Q: Which surface does this nanobody cover on its target, a DUF982 domain-containing protein from Phyllobacterium?

The target sequence is: MEDKTFSTPVMVSLGAMGLRFVASAWEALECLRNQWPQQEGVEYKRAVRICRDALEGWMSAAKARQAFVKAAQRAGVFVDNSSLK

The starting nanobody is: QVQLQESGGGLVQAGGSLRLSCTTSGFTLSDADSSWFRQAPGEEREFVGAILVRPGRSYYADSVKGRFTISRDNAKNTFYLQMNSLKTEDTAVYYCAAQDVRRPFYSGLFYWGQGTQVTVSS

The two are predicted to dock like this:
């Protein structure tokens, strides 16, 4: 299965492991399945489905990235590093 | 013991160039994501750029894209931030960081250097 690389990495904070760069749909699924704080809710389930669909060729990497960001924001693990303040 | 040490910071005029170094030990640099962050006074630490092992590419914040370049010298266990066309808003403490990503399901600790001051004067 070909990995689907993101145009820019997503940063997440995963508890004791600290910051992590997530740069593909495959890495996003690894985080969602193995390292996620709460494996529940609409945004979580959508992220799992869309990242899986991207790896199977049914969805773009861009869609997978968007879904993963929303799940990370909802779970409180998203690190927004585009702010200059 | 994992260690990261920045060097090369200092005072530079706007429009000038500076190269920061991050000397590493305690891990294999070619197996690690290598990154730079910065923090201006009263601000949160922000991403500057990174070389990620997967997919083997460099990424940059929009504010520095085209002006800053990250590179590595694995033989010297050192990675660099080349900063060109410096602006006063680039003034910050710059931190290097690394994380061993050798295995897909292994997530090593994210290690930080102590920081080096870069001051860009007008």
């Amino acid at each position: 299965m070909e990995d689907k690389t993101f145009s820019t990495p997503v940063m997440v904070s995963l508890g004791a492991m600290g910051l992590r760069f997530v740069a593909s749909a495959w890495e996003a699924l690894e985080c969602l399945r193995n390292q996620w704080p709460q494996q529940e809710g609409v945004e979580y389930k959508r992220a799992v489905r869309i990242c899986r669909d991207a790896l199977e060729g049914w969805m773009s990497a861009a869609k997978a990235r968007q879904a993963f960001v929303k799940a990370a924001q909802r779970a409180g693990v998203f690190v927004d590093n585009s702010s200059l303040k | 013991q994992v260690q990261l040490q920045e060097s090369g910071g200092g005072l530079v005029q706007a429009g000038g160039s500076l190269r920061l170094s991050c000397t590493t030990s305690g891990f294999t640099l070619s197996d690690a994501d290598s990154s730079w962050f910065r923090q201006a006074p009263g601000e949160e630490r922000e991403f500057v750029g990174a070389i990620l092992v997967r997919p083997g590419r460099s990424y940059y914040a929009d504010s520095v894209k085209g002006r800053f370049t990250i590179s590595r010298d694995n033989a010297k266990n050192t990675f660099y931030l080349q900063m060109n066309s410096l602006k006063t808003e680039d003034t910050a403490v710059y931190y290097c960081a690394a994380q061993d990503v050798r295995r897909p399901f292994y997530s090593g600790l994210f290690y930080w250097g102590q920081g080096t001051q870069v001051t860009v004067s007008s």

A: It covers a patch of strands around target M11, M17, L19 and F21, with neighboring loops and a helix carrying W26, E27 and E30. Numbering runs sequentially along each chain, without an antibody scheme. All structures and binding effects described here are computed predictions, not laboratory measurements. Each trial is compared with the baseline, the best design up to that point.

Q: What happens with the binder replacements P55H in CDR2 and P104R in CDR3?

A: Predicted affinity is about unchanged, so the baseline stays. Binder H55 trades proline's contact with target T5 for contacts with A23 and E27, including a hydrogen bond to E27. Binder R104 gives up proline's contact with target W26 and finds no lasting partner. A gain and a loss may be cancelling.

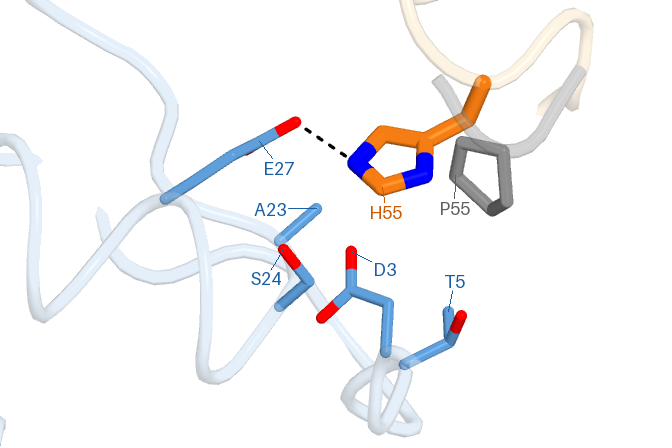
Binder P55H is shown near target T5, A23 and E27, with the old side chain gray, the new one orange and target residues blue. In every panel, a dashed line is a polar contact in that particular model; the text counts only contacts that most of the models share.

Q: What about L52N in CDR2 with F105M in CDR3?

A: The pair is expected to reduce affinity greatly. In the baseline, binder L52 rests against target P9 and F21, and binder F105 against target E30. The variant has no reliable placement. A polar asparagine probably suits that nonpolar patch poorly, but losing the aromatic ring could matter as much.

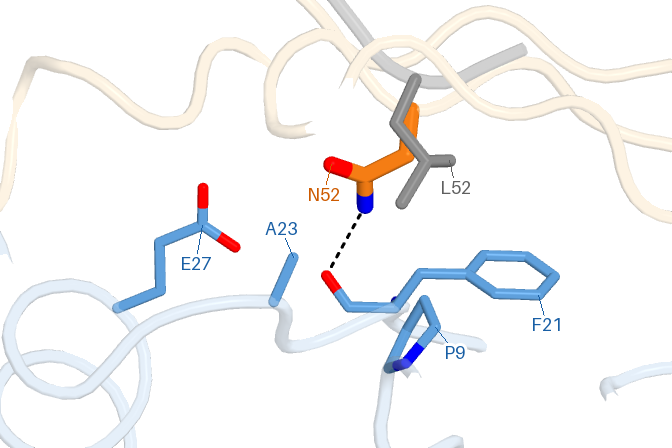
Binder L52N is shown with target P9, F21, A23 and E27.

Q: How does Y106L in CDR3 fare?

A: This variant is less likely to bind, by the model, and is dropped. Neither the tyrosine nor the leucine keeps a consistent hold on the target, so the contacts do not explain the result.

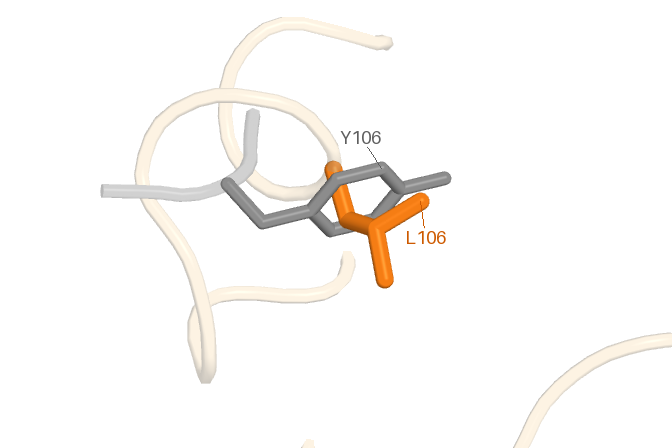
Binder Y106L is shown with no target residue close enough to draw.

Q: And F110L, further along CDR3?

A: It is expected to reduce affinity. Binder F110 lies against target L19 and F21, whereas the leucine variant cannot be placed with confidence. Both side chains are hydrophobic, so the ring's size and flat face may be what this patch favors.

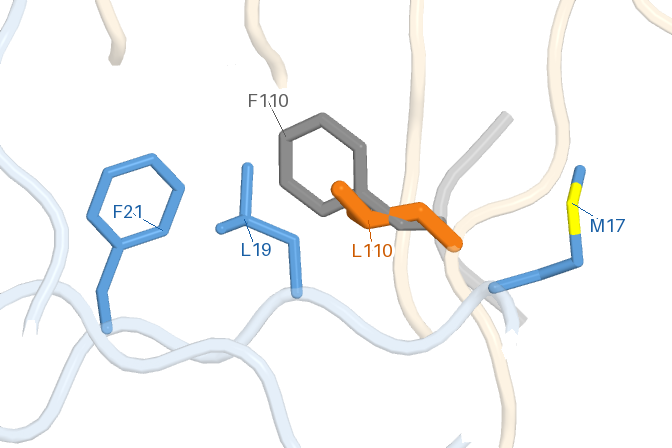
Binder F110L is shown with target M17, L19 and F21.

Q: What comes of combining R54H in CDR2 with P104G in CDR3?

A: Together they are expected to enhance affinity, and both enter the baseline. Binder R54's salt bridge to target E27 gives way to a histidine that only grazes A23 and E27, while binder G104 keeps little of proline's contact with target W26. The gains lie elsewhere: binder R45 forms a backbone hydrogen bond with target L84, and binder F110 reaches target G18. Glycine may let CDR3 settle differently, though neither replacement is tested alone.

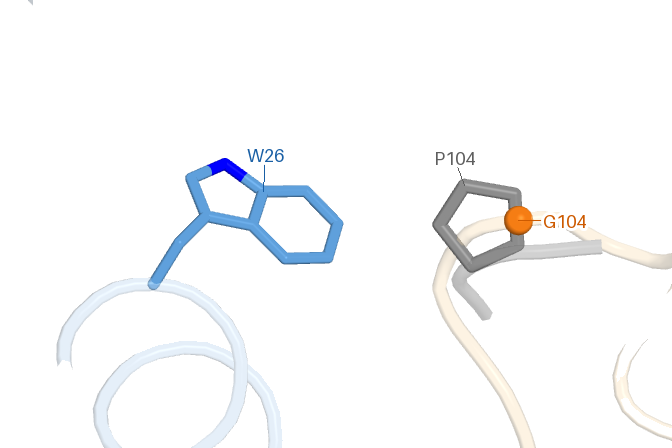
Binder P104G is shown beside target W26.

Q: How about A50Y in CDR2 with G108F in CDR3?

A: By the model, binding becomes far less likely. Binder A50 sits against target F21, and binder G108 just brushes target M17. With aromatic rings at both positions, no dependable arrangement emerges. Crowding is a plausible cause, at either site or both.

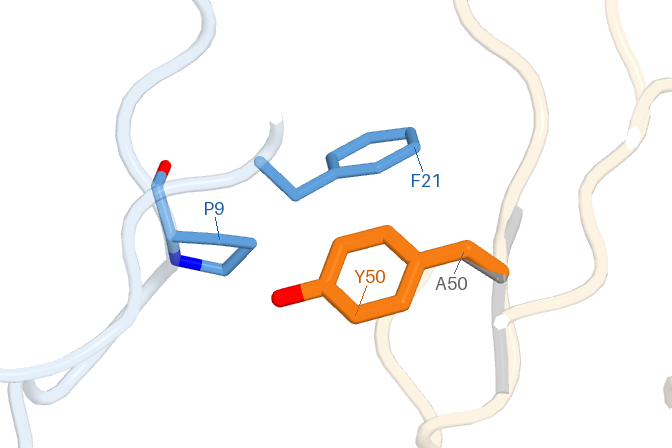
Binder A50Y is shown near target P9 and F21, with the variant laid onto the earlier design's pose.

Q: What does F105R do?

A: A large reduction in affinity is expected. The binder's phenylalanine contacts target E30, while the arginine meets F21 and forms a salt bridge with E27. Meanwhile binder F47 loses its packing against target N81, binder Q99 its hydrogen bond to the target L19 backbone, and binder F110 its contact with target G18. The new charge pair appears too little to repay that wider disruption.

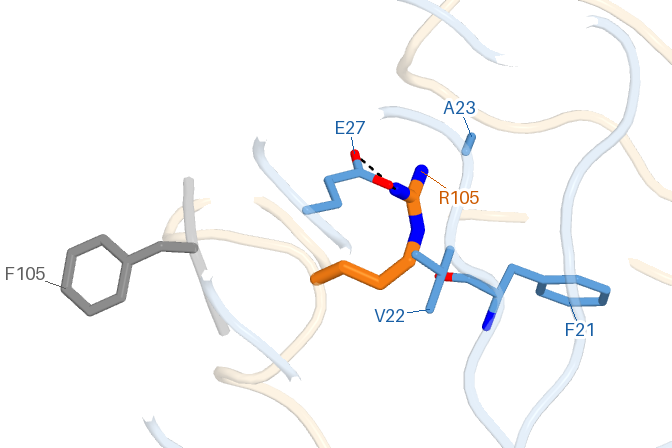
Binder F105R is shown with target F21, V22, A23 and E27, with the old binder laid onto the new pose.

Q: What does Y106L do on the current baseline?

A: Here it is expected to enhance affinity, and it is carried forward. Where the tyrosine only skims target E30, binder L106 nestles against target R20, E30, C31 and Q35, between strand and helix. Binder Q99 and F105 also gain contact with target R20, and F105 adds a backbone hydrogen bond to it, although framework contacts with target S83 and L84 are lost.

Leucine can pack against the carbon-rich stretches of polar side chains. Its opposite outcome earlier comes on a binder lacking R54H and P104G, which suggests that one or both help bring it within reach.

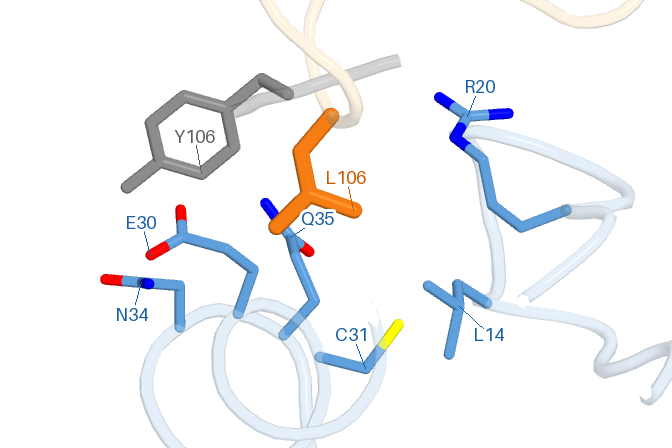
Binder Y106L is shown among target L14, R20, E30, C31, N34 and Q35.

Q: What is the result of F105S?

A: The variant is much less likely to bind, by the model. Binder F105 now lies against target R20, F21, V22, E27 and C31, whereas serine makes only a glancing contact with E30. Binder L106 also loses target Q35, though binder Q99 regains its hydrogen bond to the target L19 backbone. A small polar side chain presumably cannot fill the ring's space.

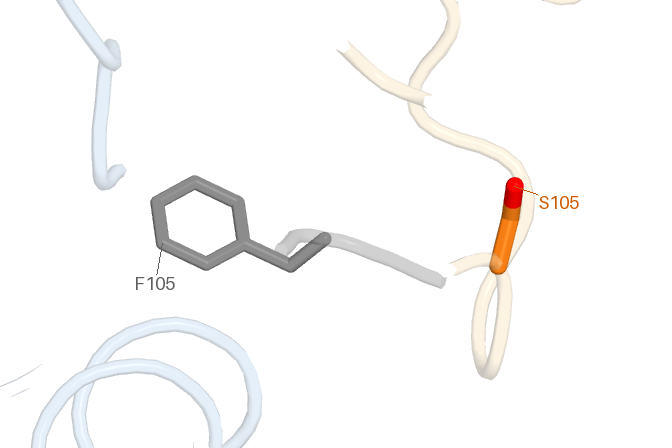
Binder F105S is shown with the old binder laid onto the new pose and no target residue close enough to draw.

Q: And P55R together with L106Y?

A: These are expected to reduce affinity sharply. Binder P55 contacts target T5, and binder L106 occupies the site by target R20 and C31, but the variant's position on the target is uncertain. Restoring tyrosine undoes a favorable replacement and probably contributes, while arginine's share is unknown.

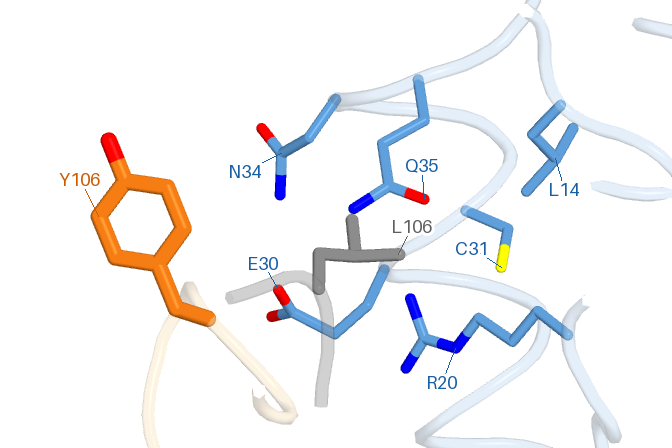
Binder L106Y is shown with target L14, R20, E30, C31, N34 and Q35.

Q: How does L106F compare with the baseline?

A: It is less likely to bind, by the model. The ring keeps leucine's partners and adds target L14 and N34, and framework contacts with target S83 and L84 return. However, binder F105 loses its hydrogen bond to target R20, and binder F110 loses both its backbone hydrogen bond with target M17 and its contact with G18. The larger side chain may nudge CDR3 away from the strand.

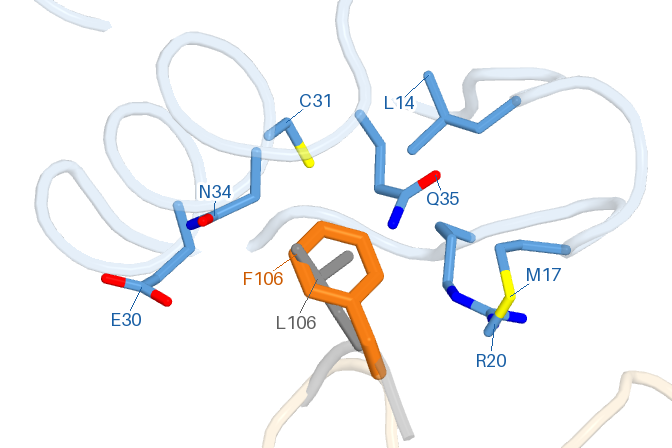
Binder L106F is shown near target L14, M17, R20, E30, C31, N34 and Q35.

Q: What follows from G108V?

A: This replacement is expected to reduce affinity. Binder position 108 hydrogen bonds through its backbone to target R20 with either residue, so the contacts offer no explanation. Valine branches close to the backbone and might strain the loop.

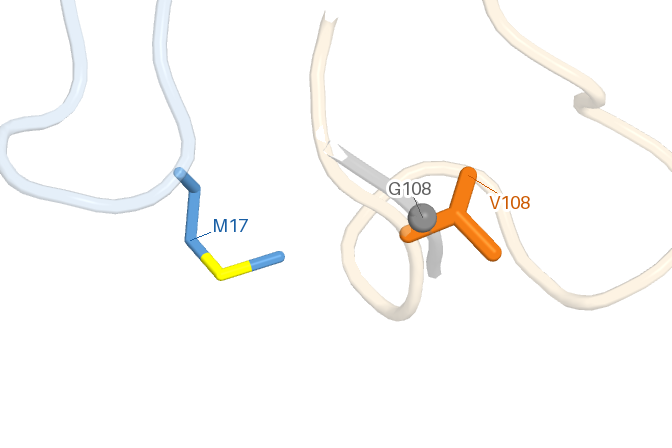
Binder G108V is shown beside target M17.

Q: What about Q99V, near the start of CDR3?

A: The model makes this variant more likely to bind, and it becomes the baseline. Binder Q99 rests against target R20, which valine scarcely reaches. Elsewhere, binder F37 and R45 gain contact with target L84, and binder E44 with target S83. The benefit seems indirect, perhaps because a shorter side chain lets the framework sit closer to the target's tail.

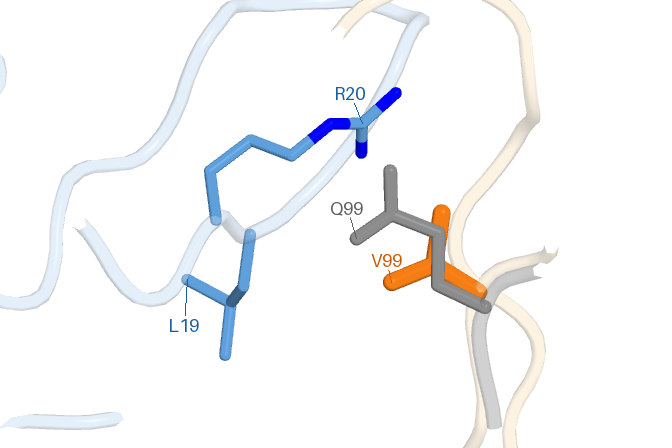
Binder Q99V is shown with target L19 and R20.

Q: How do L52F and F105A fare together?

A: They are expected to reduce affinity by a wide margin, and the complex has no trustworthy arrangement. Alanine removes the binder ring that spans the target's strand and helix, while phenylalanine adds bulk where binder L52 meets target P9 and F21. The other results at position 105 make alanine a suspect, but this trial cannot separate the two.

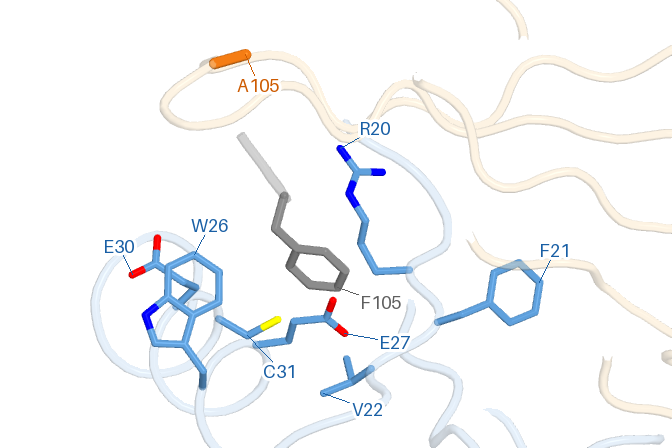
Binder F105A is shown near target R20, F21, V22, E27 and C31, with the variant laid onto the earlier design's pose.

Q: What does F110L do on this baseline?

A: Binding is again less likely, by the model. Leucine keeps the backbone hydrogen bond with target M17 and the contacts with G18 and L19, but loses F21. Framework contacts with target S83 and L84 go too, along with binder F47's backbone hydrogen bond to target N81. The ring's reach to target F21 may help steady the wider interface.

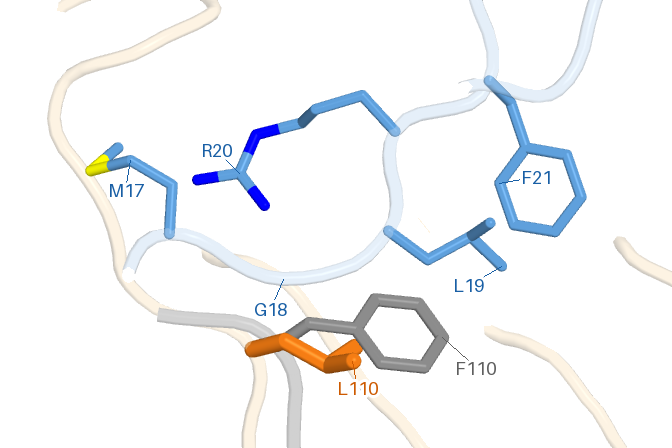
Binder F110L is shown along target M17, G18, L19, R20 and F21.

Q: And the neighboring CDR3 replacements G108W and L109Y?

A: A steep reduction in affinity is expected. Binder W108 leans on target R20 in place of glycine's backbone hydrogen bond, and binder Y109 retains only a trace of leucine's contact with target M17. Binder F105 loses its hold on target R20, and binder R45 its packing against target L84. The added bulk may distort the loop, though neither replacement is isolated.

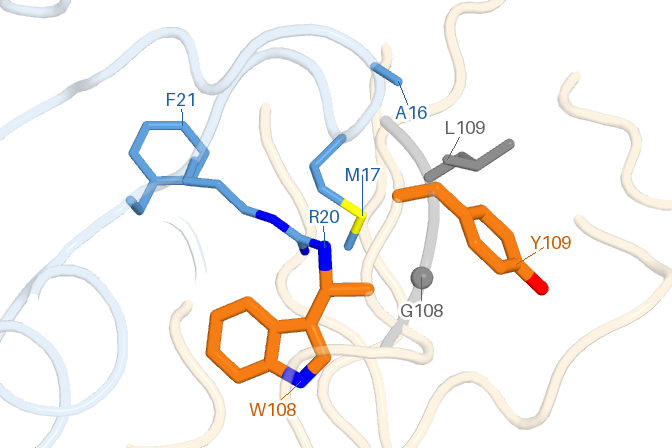
Binder G108W and L109Y are shown with target A16, M17, R20 and F21.

Q: What happens with G108Q?

A: It is about as likely to bind as the baseline, by the model, so glycine stays. The backbone hydrogen bond to target R20 persists, although binder F105 loses contact with target F21. Glycine therefore seems dispensable here, and a flexible glutamine may be easier to accommodate than valine.

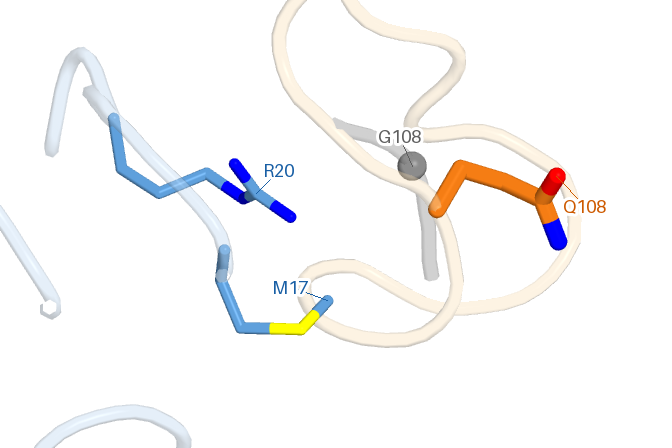
Binder G108Q is shown with target M17 and R20.

Q: Which design comes out best overall?

A: The one carrying R54H, Q99V, P104G and Y106L. By the model, it is far more likely to bind than the start, and its interface is predicted with confidence.

Its sequence is: QVQLQESGGGLVQAGGSLRLSCTTSGFTLSDADSSWFRQAPGEEREFVGAILVHPGRSYYADSVKGRFTISRDNAKNTFYLQMNSLKTEDTAVYYCAAVDVRRGFLSGLFYWGQGTQVTVSS

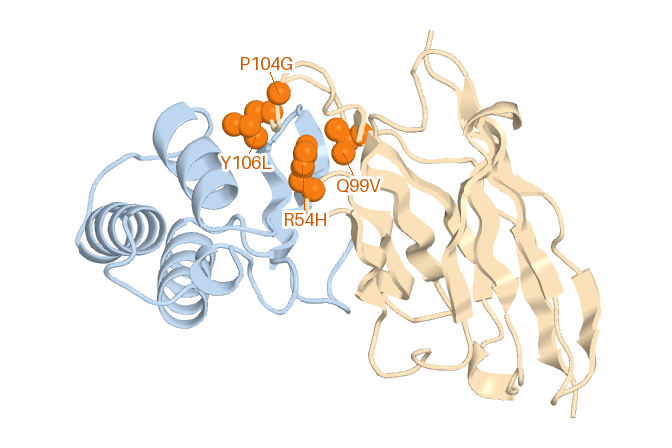
The whole final complex is shown with the target pale blue, the binder pale orange and the side chains that differ from the start as orange spheres.

Q: What does this target want from a binder?

A: The predictions favor a largely hydrophobic surround for target F21, supplied by binder F37, F47, A50, L52, F105 and F110. Phenylalanine is preferred at binder 105, spanning strand and helix, and at 110, reaching from target G18 to F21. At binder 106 they favor leucine over either aromatic residue tried, provided H54 and G104 are present, and at 99 valine over glutamine.

They also favor a CDR3 backbone that hydrogen bonds to target R20 and M17, with binder L109 against M17 and the framework along the target's tail from N81 to K85, where binder E44 forms a salt bridge with K85.

The predictions argue against serine or arginine at binder 105, leucine at 110 and valine at 108, where glycine or glutamine serves. Large rings at binder 50, 52, 108 and 109 also look risky, though that evidence comes only from paired replacements. An extra contact or salt bridge appears to be a poor trade when it unsettles CDR3 along the target strand.